# Antibody Fv variants against a ClpX-type ZB domain

A glutamate on a strand of the target sits at the heart of this site, surrounded by residues from all three CDRs of the antibody's heavy chain. The target is a ClpX-type ZB domain-containing protein from Phycisphaerae, and the sequence may represent just one of its domains.

Target sequence: MNEENATPQDFLCDFCEACWGEDRPMVEGHRGSLICGRCLTLAFDALWNRGQGVPRPETEVCIMCLSPNDDPVWISPARDTARICKRCAKQSAVMLERDKDCGWKRPML

Starting Fv: VH: QVQLVQSGAEVKKPGASVKVSCKAFGYNFIDFKMHWVRQAPGQGLEWVGWISALFGQTNYAQKFQGRVTMTRDTSISTAYMELSRLRSDDTAVYYCARPPTRRGPIGIWGQGTMVTVSS VL: DIQMTQSPSSVSASVGDRVTIACRASESIGSDLNWYQQRPGKAPQLLIYAASTLDSGVPSRFSGSGSGTDFTLTINSLQPEDFATYYCQQDYTEPETFGGGTKLEIK

All structures and binding effects here are computed with a model, not measured. HC and LC mark residues of the antibody's heavy and light chains, numbered sequentially along each chain shown.

In the starting design, that glutamate, target E28, forms a salt bridge with HC R102 and a hydrogen bond with HC S52, while HC K33 and W50 lie against it. HC L54 and F55 cover a hydrophobic patch made of target F11, W20, M26 and L34. The LC meets target H30 and R31 with acidic side chains.

## The rim at CDR-H1 and CDR-L3

The first mutant, N to T at HC position 28, ranks about the same as the starting design. The asparagine in CDR-H1 only grazes target E4, N5 and A6, and threonine stays just as loosely beside E4 and A6. HC R102 picks up a contact with target G32, to no evident benefit. The mutation is not kept.

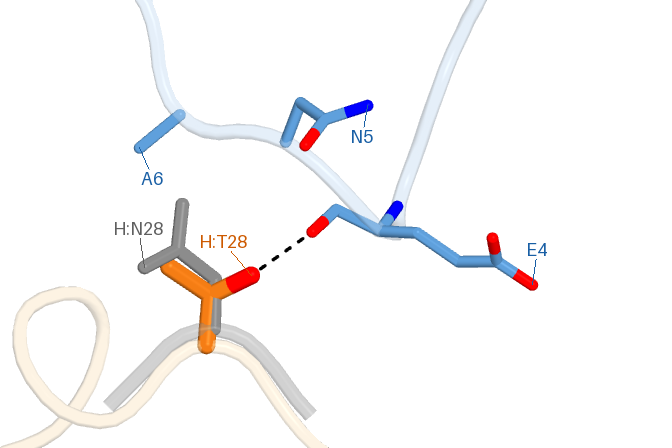
N to T at HC position 28, with the old side chain in gray, the new one in orange, and target E4, N5 and A6 in blue. Here and below, any dashes link polar atoms that lie close in one sampled model; only those that persist from model to model count as bonds in the text.

With T to S at LC position 93, predicted affinity holds steady. This CDR-L3 threonine brushes target H30, C65 and S67, and serine does likewise while also skimming L66. The missing methyl group seems to have little to do here, and threonine stays.

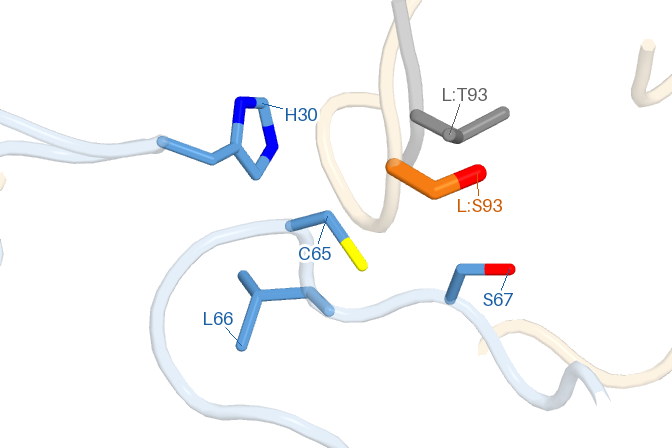
T to S at LC position 93, beside target H30, C65, L66 and S67.

Next door, Y to F at LC position 92 has a neutral predicted effect. Tyrosine makes glancing contact with target H30, L66 and P68, whereas phenylalanine, which lacks the hydroxyl, approaches only L66. Such faint contacts probably cost little to lose. The starting design remains the best so far.

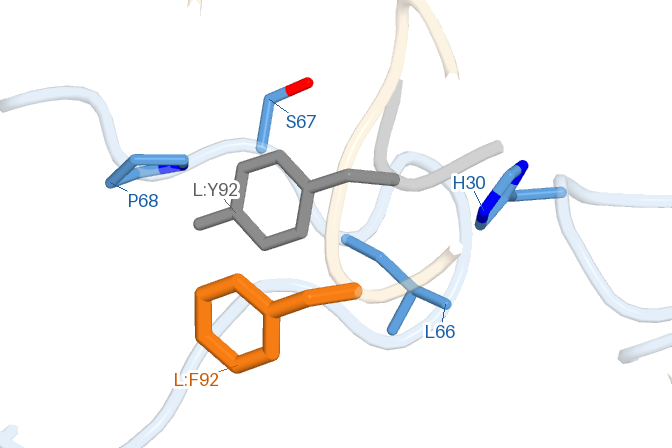
Y to F at LC position 92, with target H30, L66, S67 and P68.

## The target's N-terminal segment and the strand around E28

D to W at HC position 31 brings a large predicted gain. The CDR-H1 aspartate rests only on target A6. Tryptophan spreads across target M1, E3, A6, D10 and F11 and makes a hydrogen bond to E3. Other residues engage as well: HC N28 bonds to the backbone of target A6, HC I30 meets target T7, and HC L54 meets target P8.

The indole plausibly gives the target's N-terminal segment a broad surface to settle on, and it puts a hydrogen bond donor in place of a negative charge in an acidic neighborhood. This mutant becomes the best design so far, and HC W31 is carried forward.

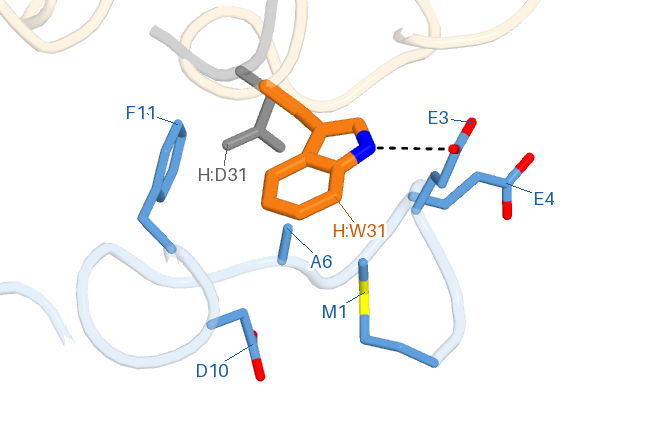
D to W at HC position 31, among target M1, E3, E4, A6, D10 and F11.

On that background, W to R at HC position 50 ranks worse. The CDR-H2 tryptophan now sits only lightly against target E28 and G29. Arginine grazes E28 without forming the salt bridge its charge might suggest, and LC Y92 loses contact with target P68. These small changes do not clearly explain the loss. Tryptophan is retained.

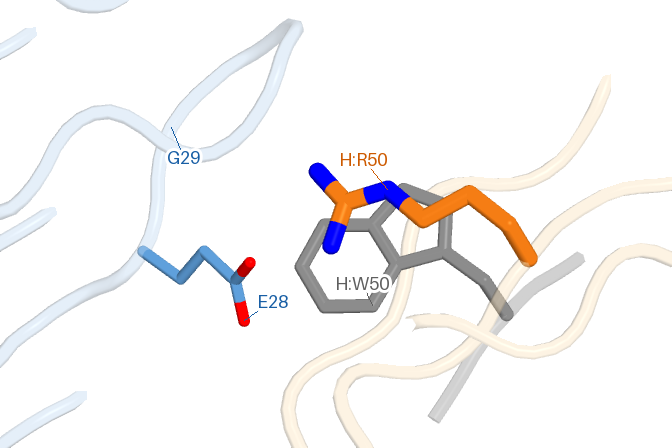
W to R at HC position 50, near target E28 and G29.

When the mutation is W to F at HC position 31, predicted affinity falls. Phenylalanine still covers target M1, E3, A6 and F11, but it does not reach D10 and has no NH to offer E3. Contacts from HC N28, I30 and L54 to target E4, T7 and P8, respectively, also disappear. An aromatic ring alone appears insufficient, though the result cannot separate the indole's size from its hydrogen bond.

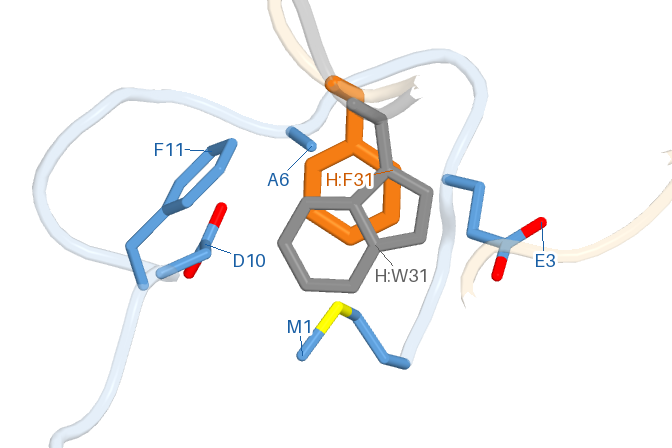
W to F at HC position 31, with target M1, E3, A6, D10 and F11.

Y to S at LC position 92 leaves the ranking essentially unchanged. In the best design so far, the tyrosine leans on target P68 and uses its backbone to hydrogen bond with target H30. Serine merely skirts target H30, C65 and L66, while the backbone of HC R102 gains a bond to target E3. Either the tyrosine's contacts matter little or the new bond offsets them. Serine is not adopted.

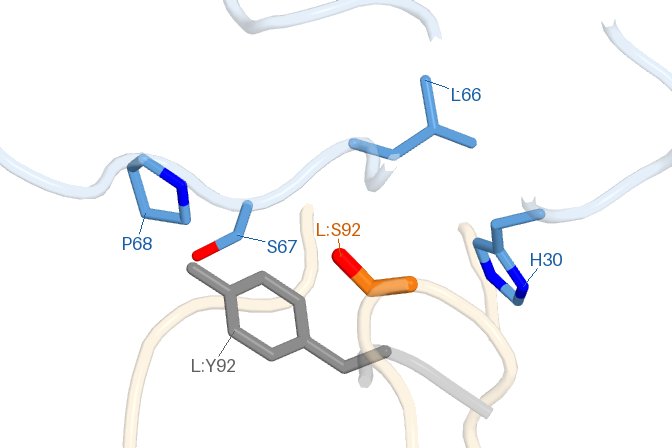
Y to S at LC position 92, beside target H30, L66, S67 and P68.

## Acidic residues and the patch around target F11

R to G at HC position 102 makes the design far less likely to bind, by the model. This CDR-H3 arginine pairs with target E28, lies against F11 and G32, and donates a hydrogen bond to the G32 backbone. The glycine mutant cannot be placed reliably on the target, so its contacts are unknown. Losing the whole side chain is a likely cause, perhaps compounded by a more flexible loop.

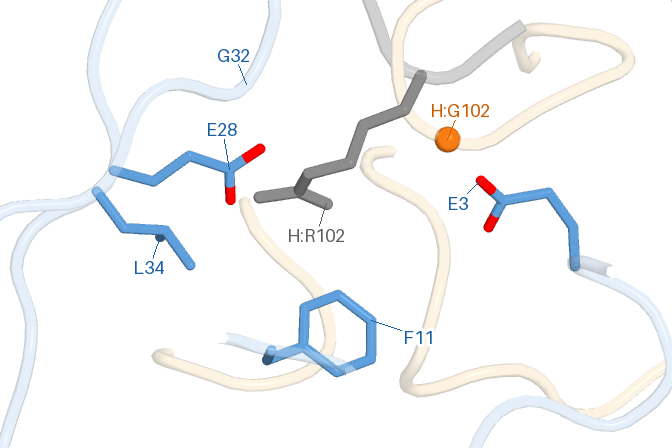
R to G at HC position 102, with target E3, F11, E28, G32 and L34.

At the adjacent residue, R to Q at HC position 103 has a negative predicted effect. Arginine forms a salt bridge with target D14, whereas neutral glutamine has only a passing contact with target R31. Farther off, HC N28 leaves target E4 and HC W31 loses its hydrogen bond to target E3. The lost charge pair is the simplest explanation, and both arginines stay.

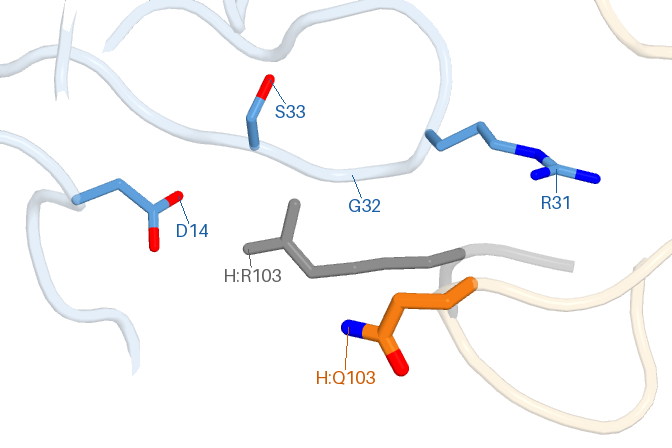
R to Q at HC position 103, near target D14, R31, G32 and S33.

W to R at HC position 31 gives a large predicted loss. Arginine keeps contact with target E3, A6 and F11 but gives up M1, D10 and the hydrogen bond to E3. Packing also lapses between HC I30 and target T7, HC S52 and target E28, and HC F55 and target F11. The arginine forms no salt bridge despite the nearby acids, which suggests that a broad, flat ring matters more here than complementary charge.

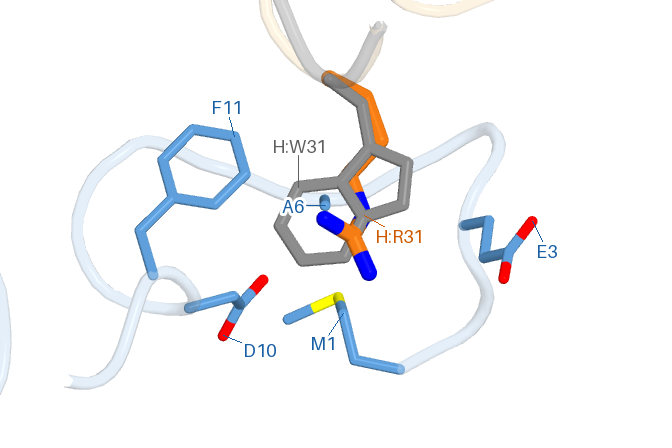
W to R at HC position 31, among target M1, E3, A6, D10 and F11.

With L to F at HC position 54, predicted affinity rises. In the best design so far, this CDR-H2 leucine touches target P8 and F11 but no longer W20. Phenylalanine spans P8, F11 and W20 together, so its longer reach probably fills the hydrophobic patch better. Meanwhile, the HC R102 backbone gains a hydrogen bond to target E3, and HC I30 parts from target T7. The mutant, carrying HC W31 and F54, becomes the best design so far.

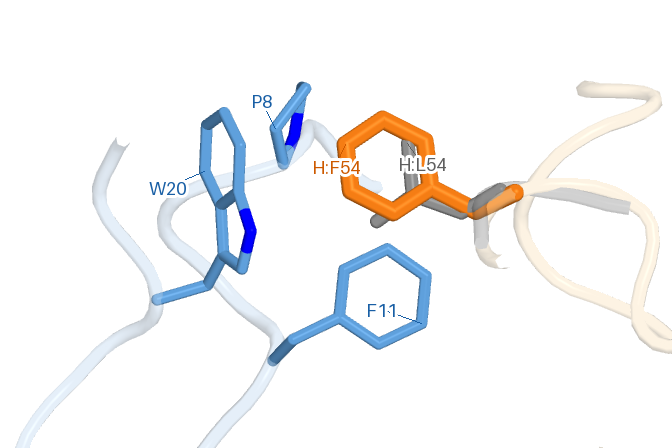
L to F at HC position 54, with target P8, F11 and W20.

Against this design, R to S at HC position 102 ranks worse. Serine keeps the backbone hydrogen bond to target E3 and bonds to it through its hydroxyl too. However, the salt bridge with target E28 and the contacts with F11 and G32 are gone, and HC K33 also comes away from E28. HC R103 now lies against target R31 and G32 and bonds to the G32 backbone, but this apparently falls short of replacing the missing arginine. HC R102 is retained.

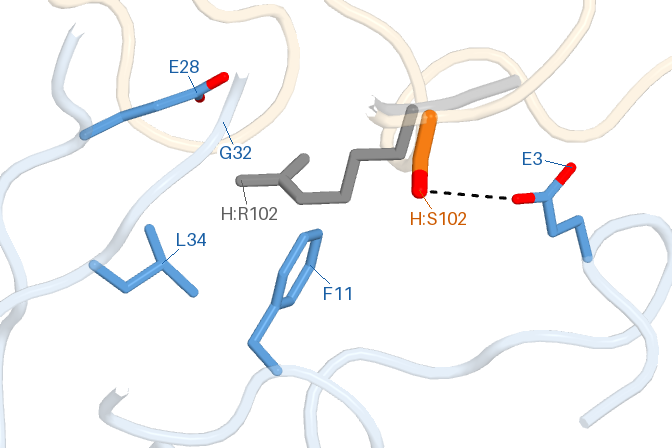
R to S at HC position 102, beside target E3, F11, E28, G32 and L34.

## Along the target's loops and beside P8

N to T at HC position 28, now in the presence of HC W31 and F54, produces no clear predicted change. Asparagine hydrogen bonds to the backbone of target A6, and threonine bonds to that of E4 instead. One small polar side chain seems able to stand in for another, and asparagine stays.

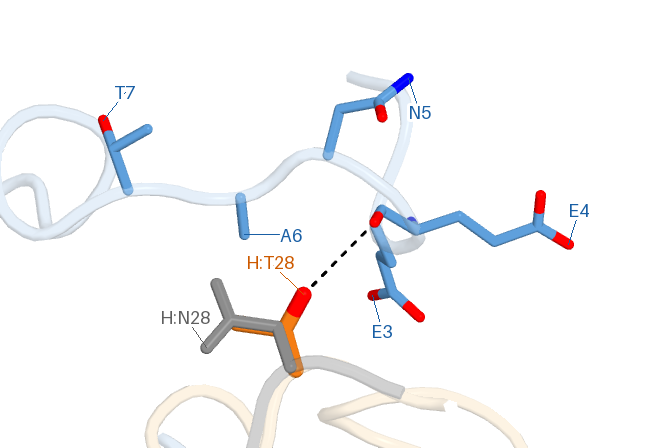
N to T at HC position 28, alongside target E3, E4, N5, A6 and T7.

For N to L at HC position 28, the predicted effect is negative. Leucine rests on target A6, but its side chain cannot hydrogen bond to the backbone. Target E3 also loses its bond with HC W31 and its packing with HC F32. A polar residue here may help hold the target's N-terminal loop against CDR-H1, which would fit the tolerance for threonine. Leucine is not kept.

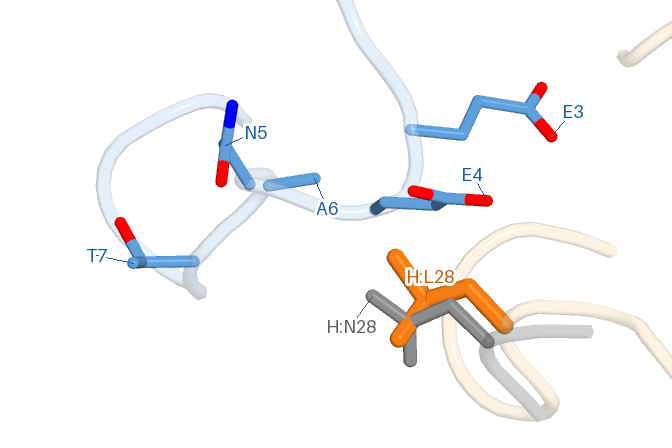
N to L at HC position 28, alongside target E3, E4, N5, A6 and T7.

T to Q at LC position 93 is about as likely to bind as the best design so far, by the model. Threonine at this stage has a hydrogen bond to target S67, while the longer glutamine only brushes target H30. That bond appears to contribute little, and the design is left as it is.

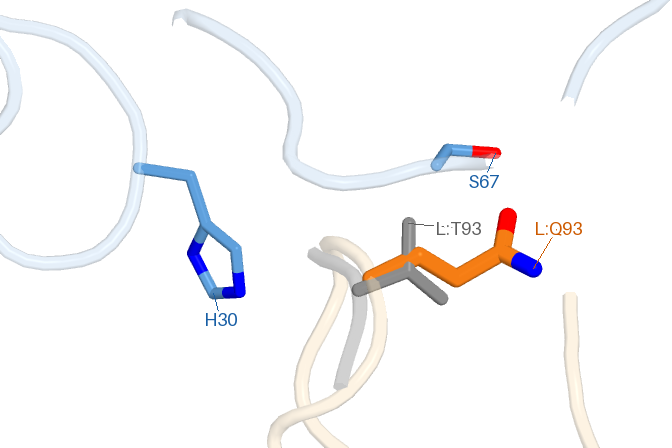
T to Q at LC position 93, near target H30 and S67.

P to L at HC position 100 yields neither a predicted gain nor a loss. The CDR-H3 proline scarcely reaches target E3, and leucine finds no lasting contact with the target. The position seems to lie outside the working interface, and proline remains.

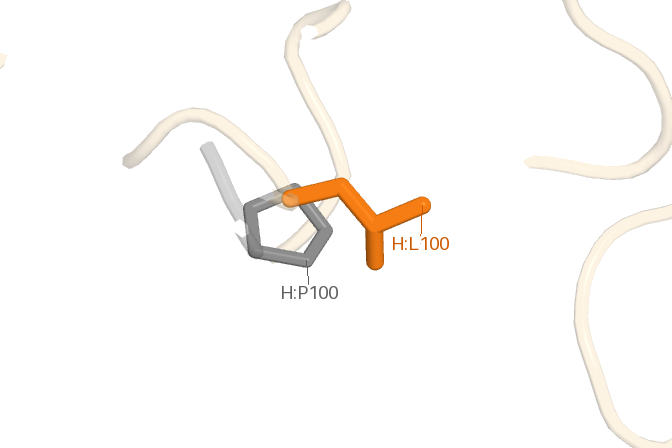
P to L at HC position 100, with no target residue close enough to be drawn.

F to M at HC position 54 ranks about level with the best design so far. Methionine covers target P8, F11 and W20 just as phenylalanine does, and HC I30 gains a contact with target F11. Since a long, flexible side chain can substitute for the ring, hydrophobic reach probably matters more here than aromaticity. Phenylalanine is kept.

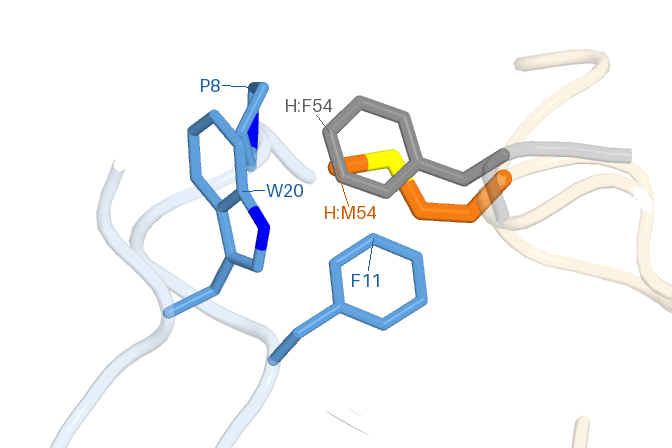
F to M at HC position 54, with target P8, F11 and W20.

## The whole interface

The best design overall combines D to W at HC position 31 with L to F at HC position 54, leaving the LC unchanged. It ranks far better than the start, and its interface is predicted with confidence.

Final Fv: VH: QVQLVQSGAEVKKPGASVKVSCKAFGYNFIWFKMHWVRQAPGQGLEWVGWISAFFGQTNYAQKFQGRVTMTRDTSISTAYMELSRLRSDDTAVYYCARPPTRRGPIGIWGQGTMVTVSS VL: DIQMTQSPSSVSASVGDRVTIACRASESIGSDLNWYQQRPGKAPQLLIYAASTLDSGVPSRFSGSGSGTDFTLTINSLQPEDFATYYCQQDYTEPETFGGGTKLEIK

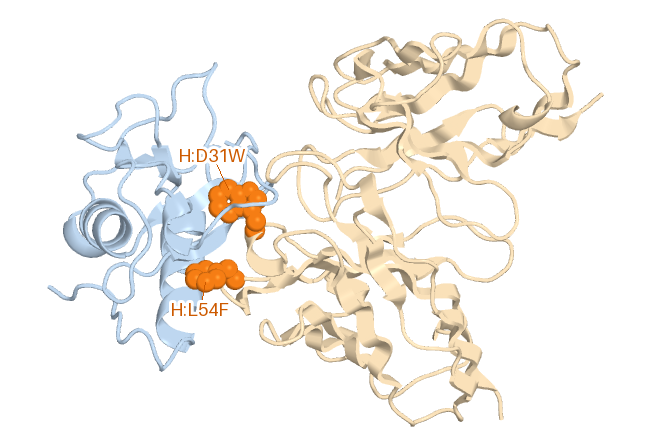
The final complex, with the target in pale blue, the binder in pale orange, and the side chains that differ from the start as orange spheres.

Against the target's N-terminal segment, the predictions favor tryptophan at HC position 31, which offers both a broad ring and a hydrogen bond to target E3. They favor a small polar residue, asparagine or threonine, at HC position 28. At HC position 54, they favor a hydrophobic side chain long enough to span target P8, F11 and W20, such as phenylalanine or methionine. Arginines at HC positions 102 and 103 suit target E28 and D14, and tryptophan is preferred to arginine at HC position 50.

HC K33, S52, F55 and Q57 also support the modelled interface, as do LC D32, D91 and E94 around target H30 and R31, although no mutant tests them. LC positions 92 and 93 and HC position 100 tolerate the substitutions tried without benefiting from them.

The predictions weigh most heavily against aspartate or arginine at HC position 31 and glycine at HC position 102. They also disfavor shrinking HC W31 to phenylalanine, placing leucine at HC position 28, and trading either CDR-H3 arginine's salt bridge for a neutral polar side chain.